Interviewer: What kind of surface does this binder cover? It is a 64-residue minibinder against a bacterial VOC domain-containing protein.

The target sequence is: MSGARIDYVELPSASAHELTRAFYQKAFGWSFAAYGPDYSAAELGAVSVGLQGDREEALSAPLPVVRVDDLDAAFDAVTKAGGHIAKPIFSFPGGRRFHFIDPGGNEIAVWVTA

The starting binder sequence is: MVSEKAEEKFEKLEEAIANSKIKPISISQARKDFLDVLKYVKDKDEKRALIHHFVNLLKEMKRQ

Here is the predicted structure of the unmutated complex.
């Protein structure tokens, strides 16, 4: 469990995706690459940023992503601490991920690389 | 079937990135190859997770 750290934040940008990307490029000089018409990401220092423009996938708030070393242990710890699972563990090429809702109502993603 | 192709293609890209000290690959080429992988990923949760993973791989390449 030691080593849990936020390494990514996905910001909602549905219906304003290109404007949001341009805003951060202008304000902070962030360089975004496009990953399809509705998603952009910037490789930043310790924490990178994704812009979620898909209306079905975008939350109404930022989605922090926590990297861990042991996903099954993290899943167990989250549930024991009173979190609610929003998306059960699923696989993607090179890793696994789940999402939970904390007691404050915030959605958080957790992931591990294989 | 499409998932299997995405896994195969991403594995090759991951290997190319891991071996970049021996056989360099440019950031531009890695990104182009990754966009090809994304064509085979239909599940939106897998897609967003894979994009994040690739962003981390690019950060490591930039440190070289």
């Amino acid at each position: 469990m030691s080593g849990a750290r936020i390494d990514y934040v996905e910001l909602p940008s549905a219906s304003a995706h290109e404007l949001t990307r341009a805003f951060y490029q202008k304000a902070f000089g962030w360089s975004f690459a496009a990953y399809g018409p509705d998603y952009s990401a910037a490789e930043l220092g310790a924490v990178s940023v994704g812009l979620q423009g898909d209306r079905e996938e975008a939350l109404s708030a930022p989605l922090p992503v926590v990297r861990v070393d042991d996903l099954d242990a993290a899943f167990d710890a989250v549930t024991k601490a009173g979190g609610h699972i929003a998306k059960p563990i699923f696989s993607f090429p090179g890793g696994r991920r789940f999402h939970f809702i904390d007691p404050g109502g915030n959605e958080i993603a957790v992931w591990v690389t294989a | 079937m499409v998932s299997e192709k995405a896994e195969e293609k991403f594995e090759k890209l991951e290997e190319a990135i891991a071996n970049s000290k021996i056989k360099p690959i440019s950031i531009s080429q890695a990104r182009k190859d990754f966009l090809d992988v994304l064509k085979y990923v239909k599940d939106k949760d897998e897609k967003r997770a894979l994009i994040h993973h690739f962003v981390n791989l690019l950060k490591e390449m930039k440190r070289q």

Designer: It covers a set of strands and their adjoining loops, where the target's aromatic Y8, Y35, F92 and W111 lie among acidic residues such as D7, E10 and E43. The binder's third helix makes most of the contacts. All structures here are models, and every effect on binding is computed from them rather than measured.

Interviewer: Each variant is compared with the parent sequence, meaning the best design so far. What does R48L+H52F do?

Designer: Predicted binding is weaker, so the parent sequence stays. In helix 3, R48 forms salt bridges with target E10 and E57 and hydrogen-bonds to the E57 backbone. Leucine trades these for contact with target Y39. F52 still lies against target Y8, V65 and W111 but loses histidine's hydrogen bond to D7. Either polar loss could be responsible.

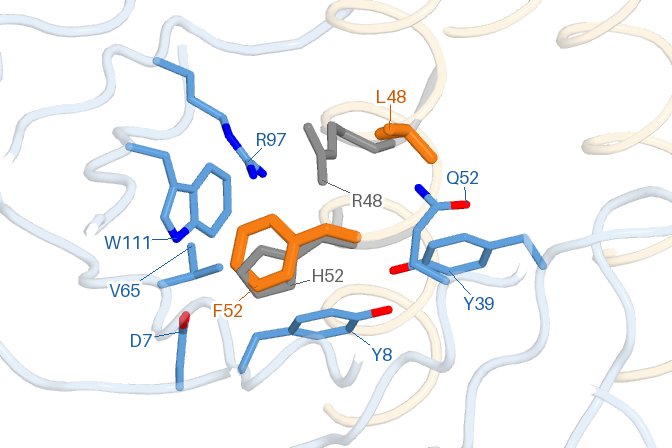
R48L+H52F near target D7, Y8, Y39 and W111, with old side chains in gray, new ones in orange and target residues in blue. Here and below, any dashes link polar atoms that lie close in one sampled model; the text follows the consensus of the predictions, so the two can differ.

Interviewer: How about K44E+E46D?

Designer: Predicted affinity falls. Early in helix 3, K44 pairs with target D54 and E56, whereas glutamate puts a negative charge beside D54. The shorter D46 still reaches target F92 but no longer F90. Charge repulsion is a plausible cause, though the two mutations are not separated.

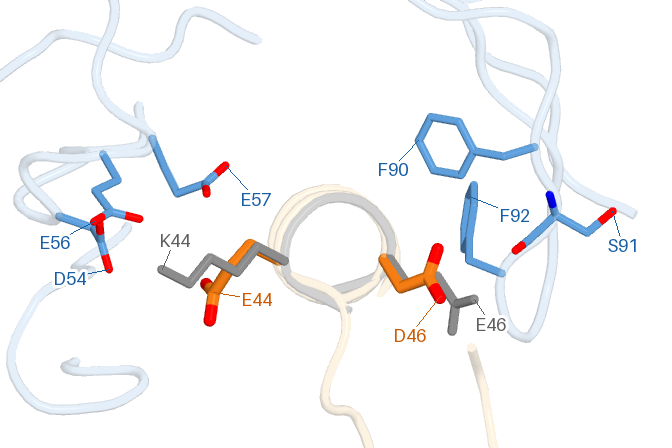
K44E+E46D with target D54, E56, E57, F90 and F92.

Interviewer: What happens with H52Q?

Designer: Predicted binding is stronger, and H52Q enters the parent sequence. Glutamine stays against target Y8 and W111, giving up V65 and the hydrogen bond to D7. Elsewhere, binder F10 gains contact with target G94 and binder V55 with target Y35, while binder K59 leaves target E43. A flexible amide may let the helix settle better, but the contacts alone do not explain the gain.

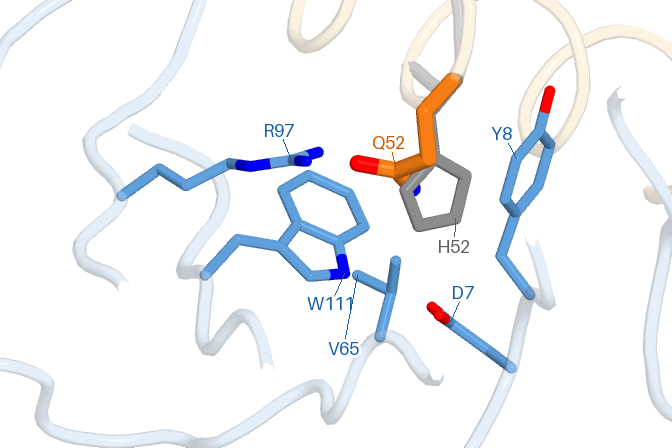
H52Q among target D7, Y8, V65, R97 and W111.

Interviewer: And L38Y+V55I?

Designer: This variant has weaker predicted binding. In helix 2, L38 rests on target Y35, which tyrosine only grazes. I55 keeps valine's partners and adds target A41. However, binder A49 and L50 lose target F90 and F92 respectively, and binder K59 loses its hydrogen bond to target G45. The extra bulk may nudge helix 3 out of position.

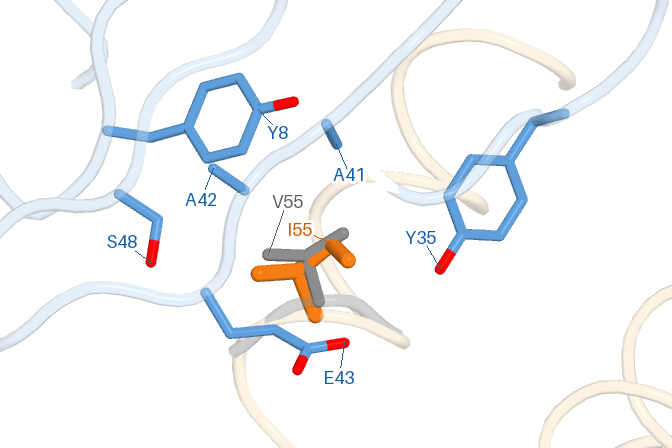
V55I beside target Y8, Y35, A41 and E43.

Interviewer: What comes of L35K+E46H?

Designer: The pair lowers predicted affinity. L35 lies against the ring of target Y35, while lysine leaves it and merely brushes target A34. H46 retains target F90 and F92 and adds a hydrogen bond to the S91 backbone. One reading is that the new bond cannot make up for losing nonpolar cover on Y35.

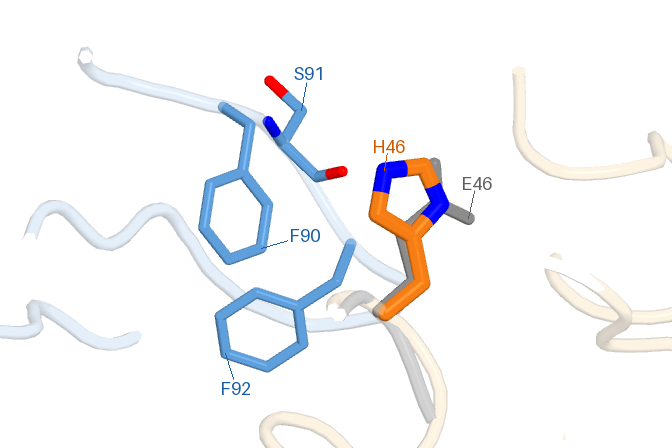
E46H next to target F90, S91 and F92.

Interviewer: How does K59R+R63Q fare?

Designer: Predicted affinity rises, and both mutations are carried forward. Near the end of helix 3, K59 touches target L44 and hydrogen-bonds to the backbone of G45 and A46. Arginine bonds to the target backbone at D7 and G45, bonds to S48, and lies along E43, L44 and A46. Q63 also bonds to the target G45 backbone, where R63 has no lasting partner. Arginine's branched tip and glutamine's amide seem suited to this loop's backbone, though their separate shares are unknown.

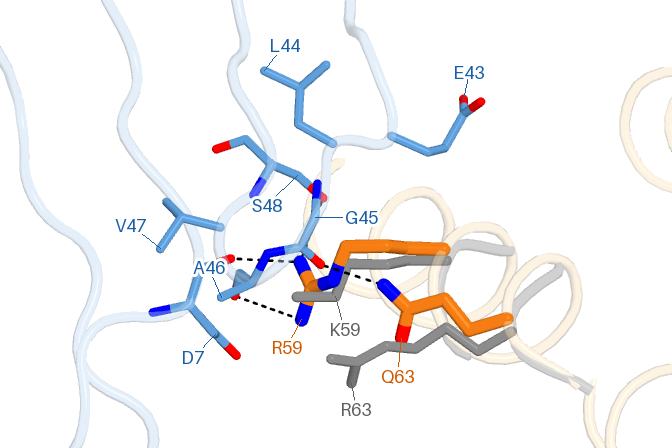
K59R+R63Q with target D7 and the stretch from E43 to S48.

Interviewer: What is the effect of Q52Y?

Designer: Predicted binding is much weaker. In the current parent sequence, binder Q52 hydrogen-bonds to target E10, Y39 and R97. Tyrosine touches target Y8 and V65 but makes none of those bonds, and binder F10 loses target G94. As a lone mutation, it suggests that this site prefers a slim polar side chain to a ring, which fits the histidine and phenylalanine results.

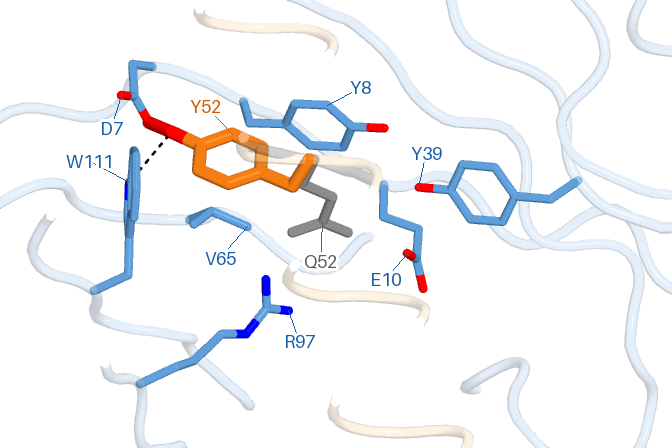
Q52Y among target Y8, E10, Y39, V65 and R97.

Interviewer: What about K47R?

Designer: Predicted affinity is about the same, so lysine stays. Although position 47 belongs to helix 3, neither side chain holds a contact with the target, and the charge is conserved.

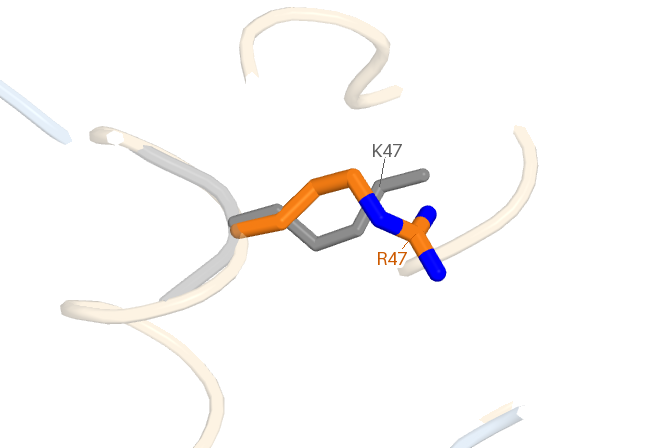
K47R, with no target residue near enough to draw.

Interviewer: Where does K44H+F54L lead?

Designer: To a large fall in predicted affinity. H44 hydrogen-bonds to target E57 but loses lysine's salt bridges to D54 and E56. Further along helix 3, leucine fails to reach target Y35 as F54 does. Binder F34 also loses that ring, although binder R31 gains contact with it. Both charge pairing and aromatic packing suffer, and either could dominate.

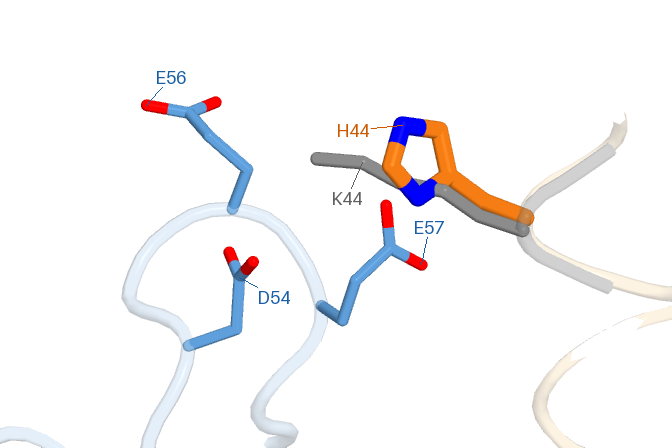
K44H facing target D54, E56 and E57.

Interviewer: How does V2T+I51M compare with the parent sequence?

Designer: Its predicted binding is weaker. In the binder's opening loop, V2 covers target S91, F92 and P93, while the more polar threonine keeps only P93. In helix 3, I51 spans target Y35 and Y39, and methionine keeps only Y39. Thinner packing at either site may account for the result.

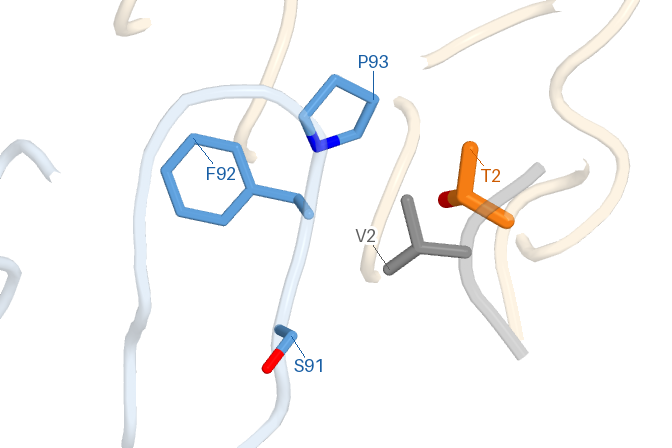
V2T beside target S91, F92 and P93.

Interviewer: And R59F?

Designer: Predicted affinity falls. Phenylalanine still lies along target E43, L44 and G45, but its ring cannot replace arginine's hydrogen bonds to D7, G45 and S48. Binder Q63 loses its bond to target G45 as well. This suggests that the loop rewards hydrogen-bond donors more than bulk alone.

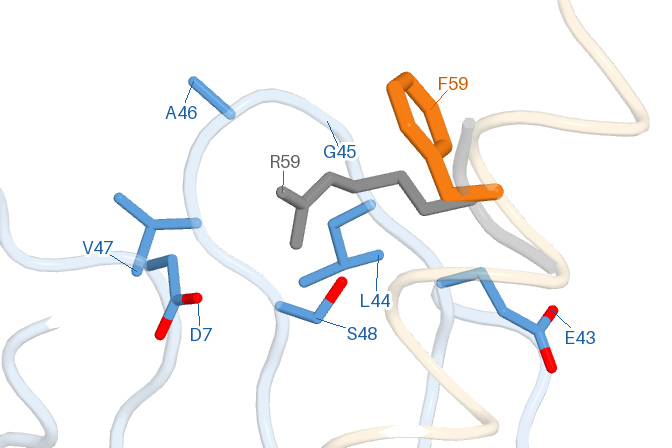
R59F with target D7, E43, L44, G45 and S48.

Interviewer: What does L50Y+L58N do?

Designer: It makes predicted binding far weaker. L50 nestles against target F92 and P93, whereas tyrosine touches only P93. N58 stays on target E43 and adds a hydrogen bond to it. Meanwhile, binder R31 loses its salt bridge to that glutamate and its bond to target Y35, bonding instead to the A34 backbone. A poorly fitting ring or the rearrangement around E43 could be at fault.

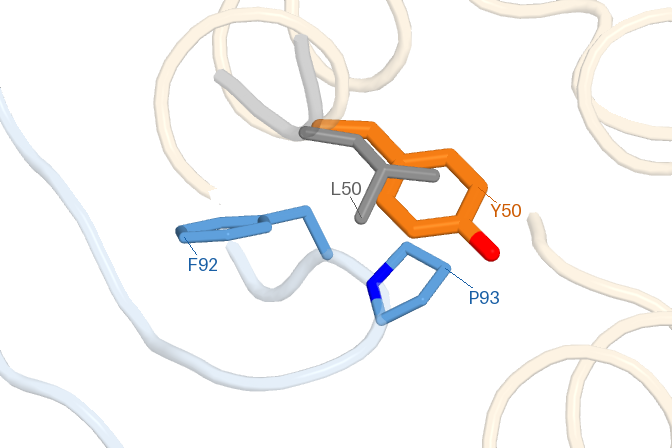
L50Y near target F92 and P93.

Interviewer: What happens with A6F+F10P?

Designer: Predicted affinity falls sharply. In helix 1, A6 skims target P93 and F10 sits on P93 and G94, but neither replacement keeps a stable contact. Binder V2 also comes away from target S91 through P93. Proline lacks the backbone hydrogen that a helix needs, so it may distort this segment besides removing the ring, though A6F could contribute.

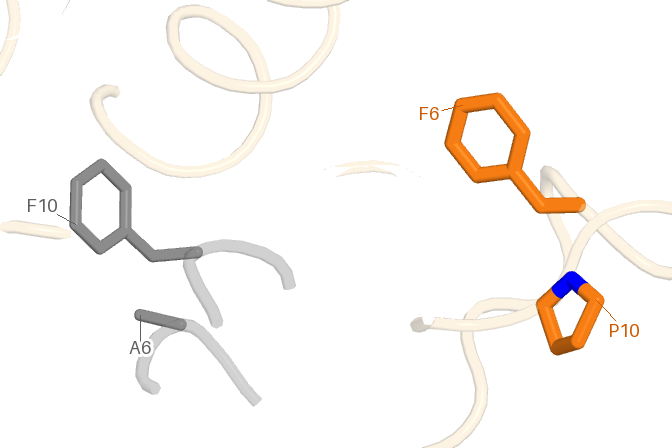
A6F+F10P, with the old binder overlaid on the new pose and no target residue close enough to draw.

Interviewer: How about D45N+E46Y?

Designer: Binding is predicted to be weaker. N45 escapes aspartate's closeness to the negative target E57 but gives up the salt bridge to target K87. Y46 touches target F90 in place of F92, and binder V2 and F10 lose part of their hold on the target's S91 to G94 stretch. The lost charge pair or the larger ring might explain it.

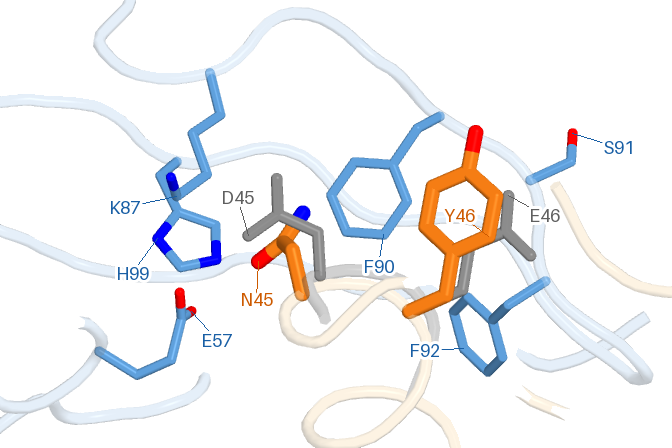
D45N+E46Y with target E57, K87, F90 and F92.

Interviewer: What comes of R31H+E46Q?

Designer: Predicted binding is stronger, and both join the parent sequence. In helix 2, R31 touches target A33, hydrogen-bonds to Y35 and pairs with E43. Histidine instead rests against Y35 and bonds to the target A34 backbone. Q46 keeps target F92 while shedding a charge. Binder H53 gains target T113, and binder N56 bonds to the target D7 backbone, though binder E60 loses a salt bridge to target R67. Ring packing or a neutral neighbour for F92 may help, but neither is isolated.

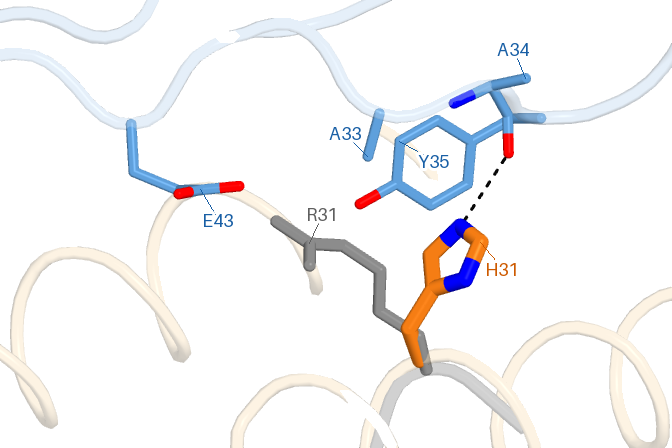
R31H beside target A33, A34, Y35 and E43.

Interviewer: How does E4P+L50T fare?

Designer: Predicted binding is essentially unchanged, and the parent sequence stays. Position 4 remains clear of the target, and threonine touches target P93 just as leucine does. Proline is probably tolerated here because it sits at the start of helix 1, where it disrupts little.

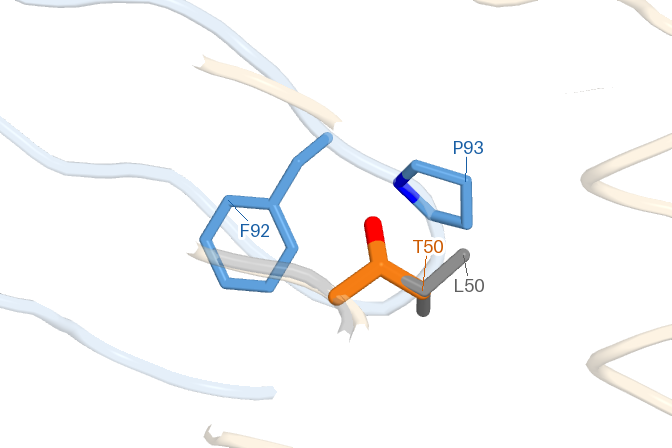
L50T next to target F92 and P93.

Interviewer: And S3N?

Designer: Predicted affinity holds about level, so serine stays. Neither side chain in this binder loop engages the target consistently. Binder R48 gains a salt bridge to target E57, with no evident benefit.

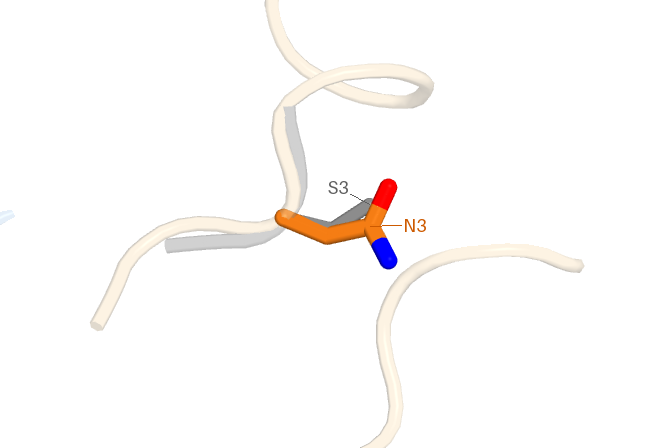
S3N, with no target residue within drawing distance.

Interviewer: Which design comes out best overall?

Designer: The one carrying R31H+E46Q+H52Q+K59R+R63Q. Its predicted binding is far stronger than that of the starting design, and its interface is modelled with confidence.

Its sequence is: MVSEKAEEKFEKLEEAIANSKIKPISISQAHKDFLDVLKYVKDKDQKRALIQHFVNLLREMKQQ

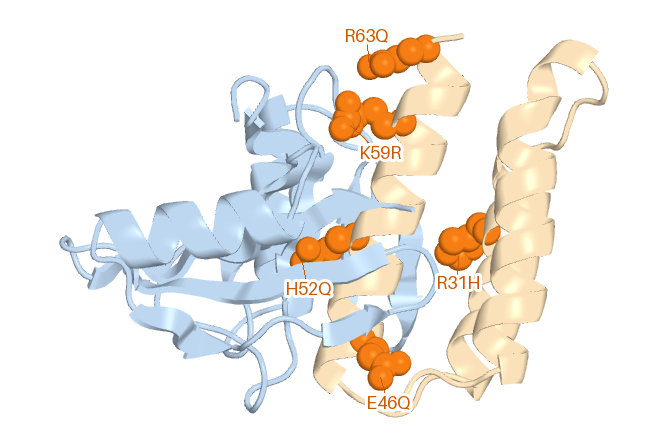
The whole final complex, with the target in pale blue, the binder in pale orange and side chains that differ from the start as orange spheres.

Interviewer: So what does this target want from a binder?

Designer: The predictions favor a third helix with well-placed polar side chains. The clearest cases are glutamine at 52, bonding to target E10, Y39 and R97, and arginine at 59, bonding to the target backbone around G45, with binder Q63 alongside. Paired mutations also suggest keeping positive charges at 44 and 48, for target D54 and E10, and a negative one at 45, for target K87.

Around that helix, they favor covering two nonpolar patches. Binder H31, F34, L35, I51, F54 and V55 surround target Y35, while binder V2, F10, Q46, A49, L50 and H53 cover the region around target F92 and P93. Binder positions 3, 4 and 47 appear tolerant. The predictions argue most directly against aromatic rings at 52 and 59. With less certainty, they disfavor removing the charge at 44, adding bulk at 50, stripping contacts from target Y35, or placing proline inside helix 1.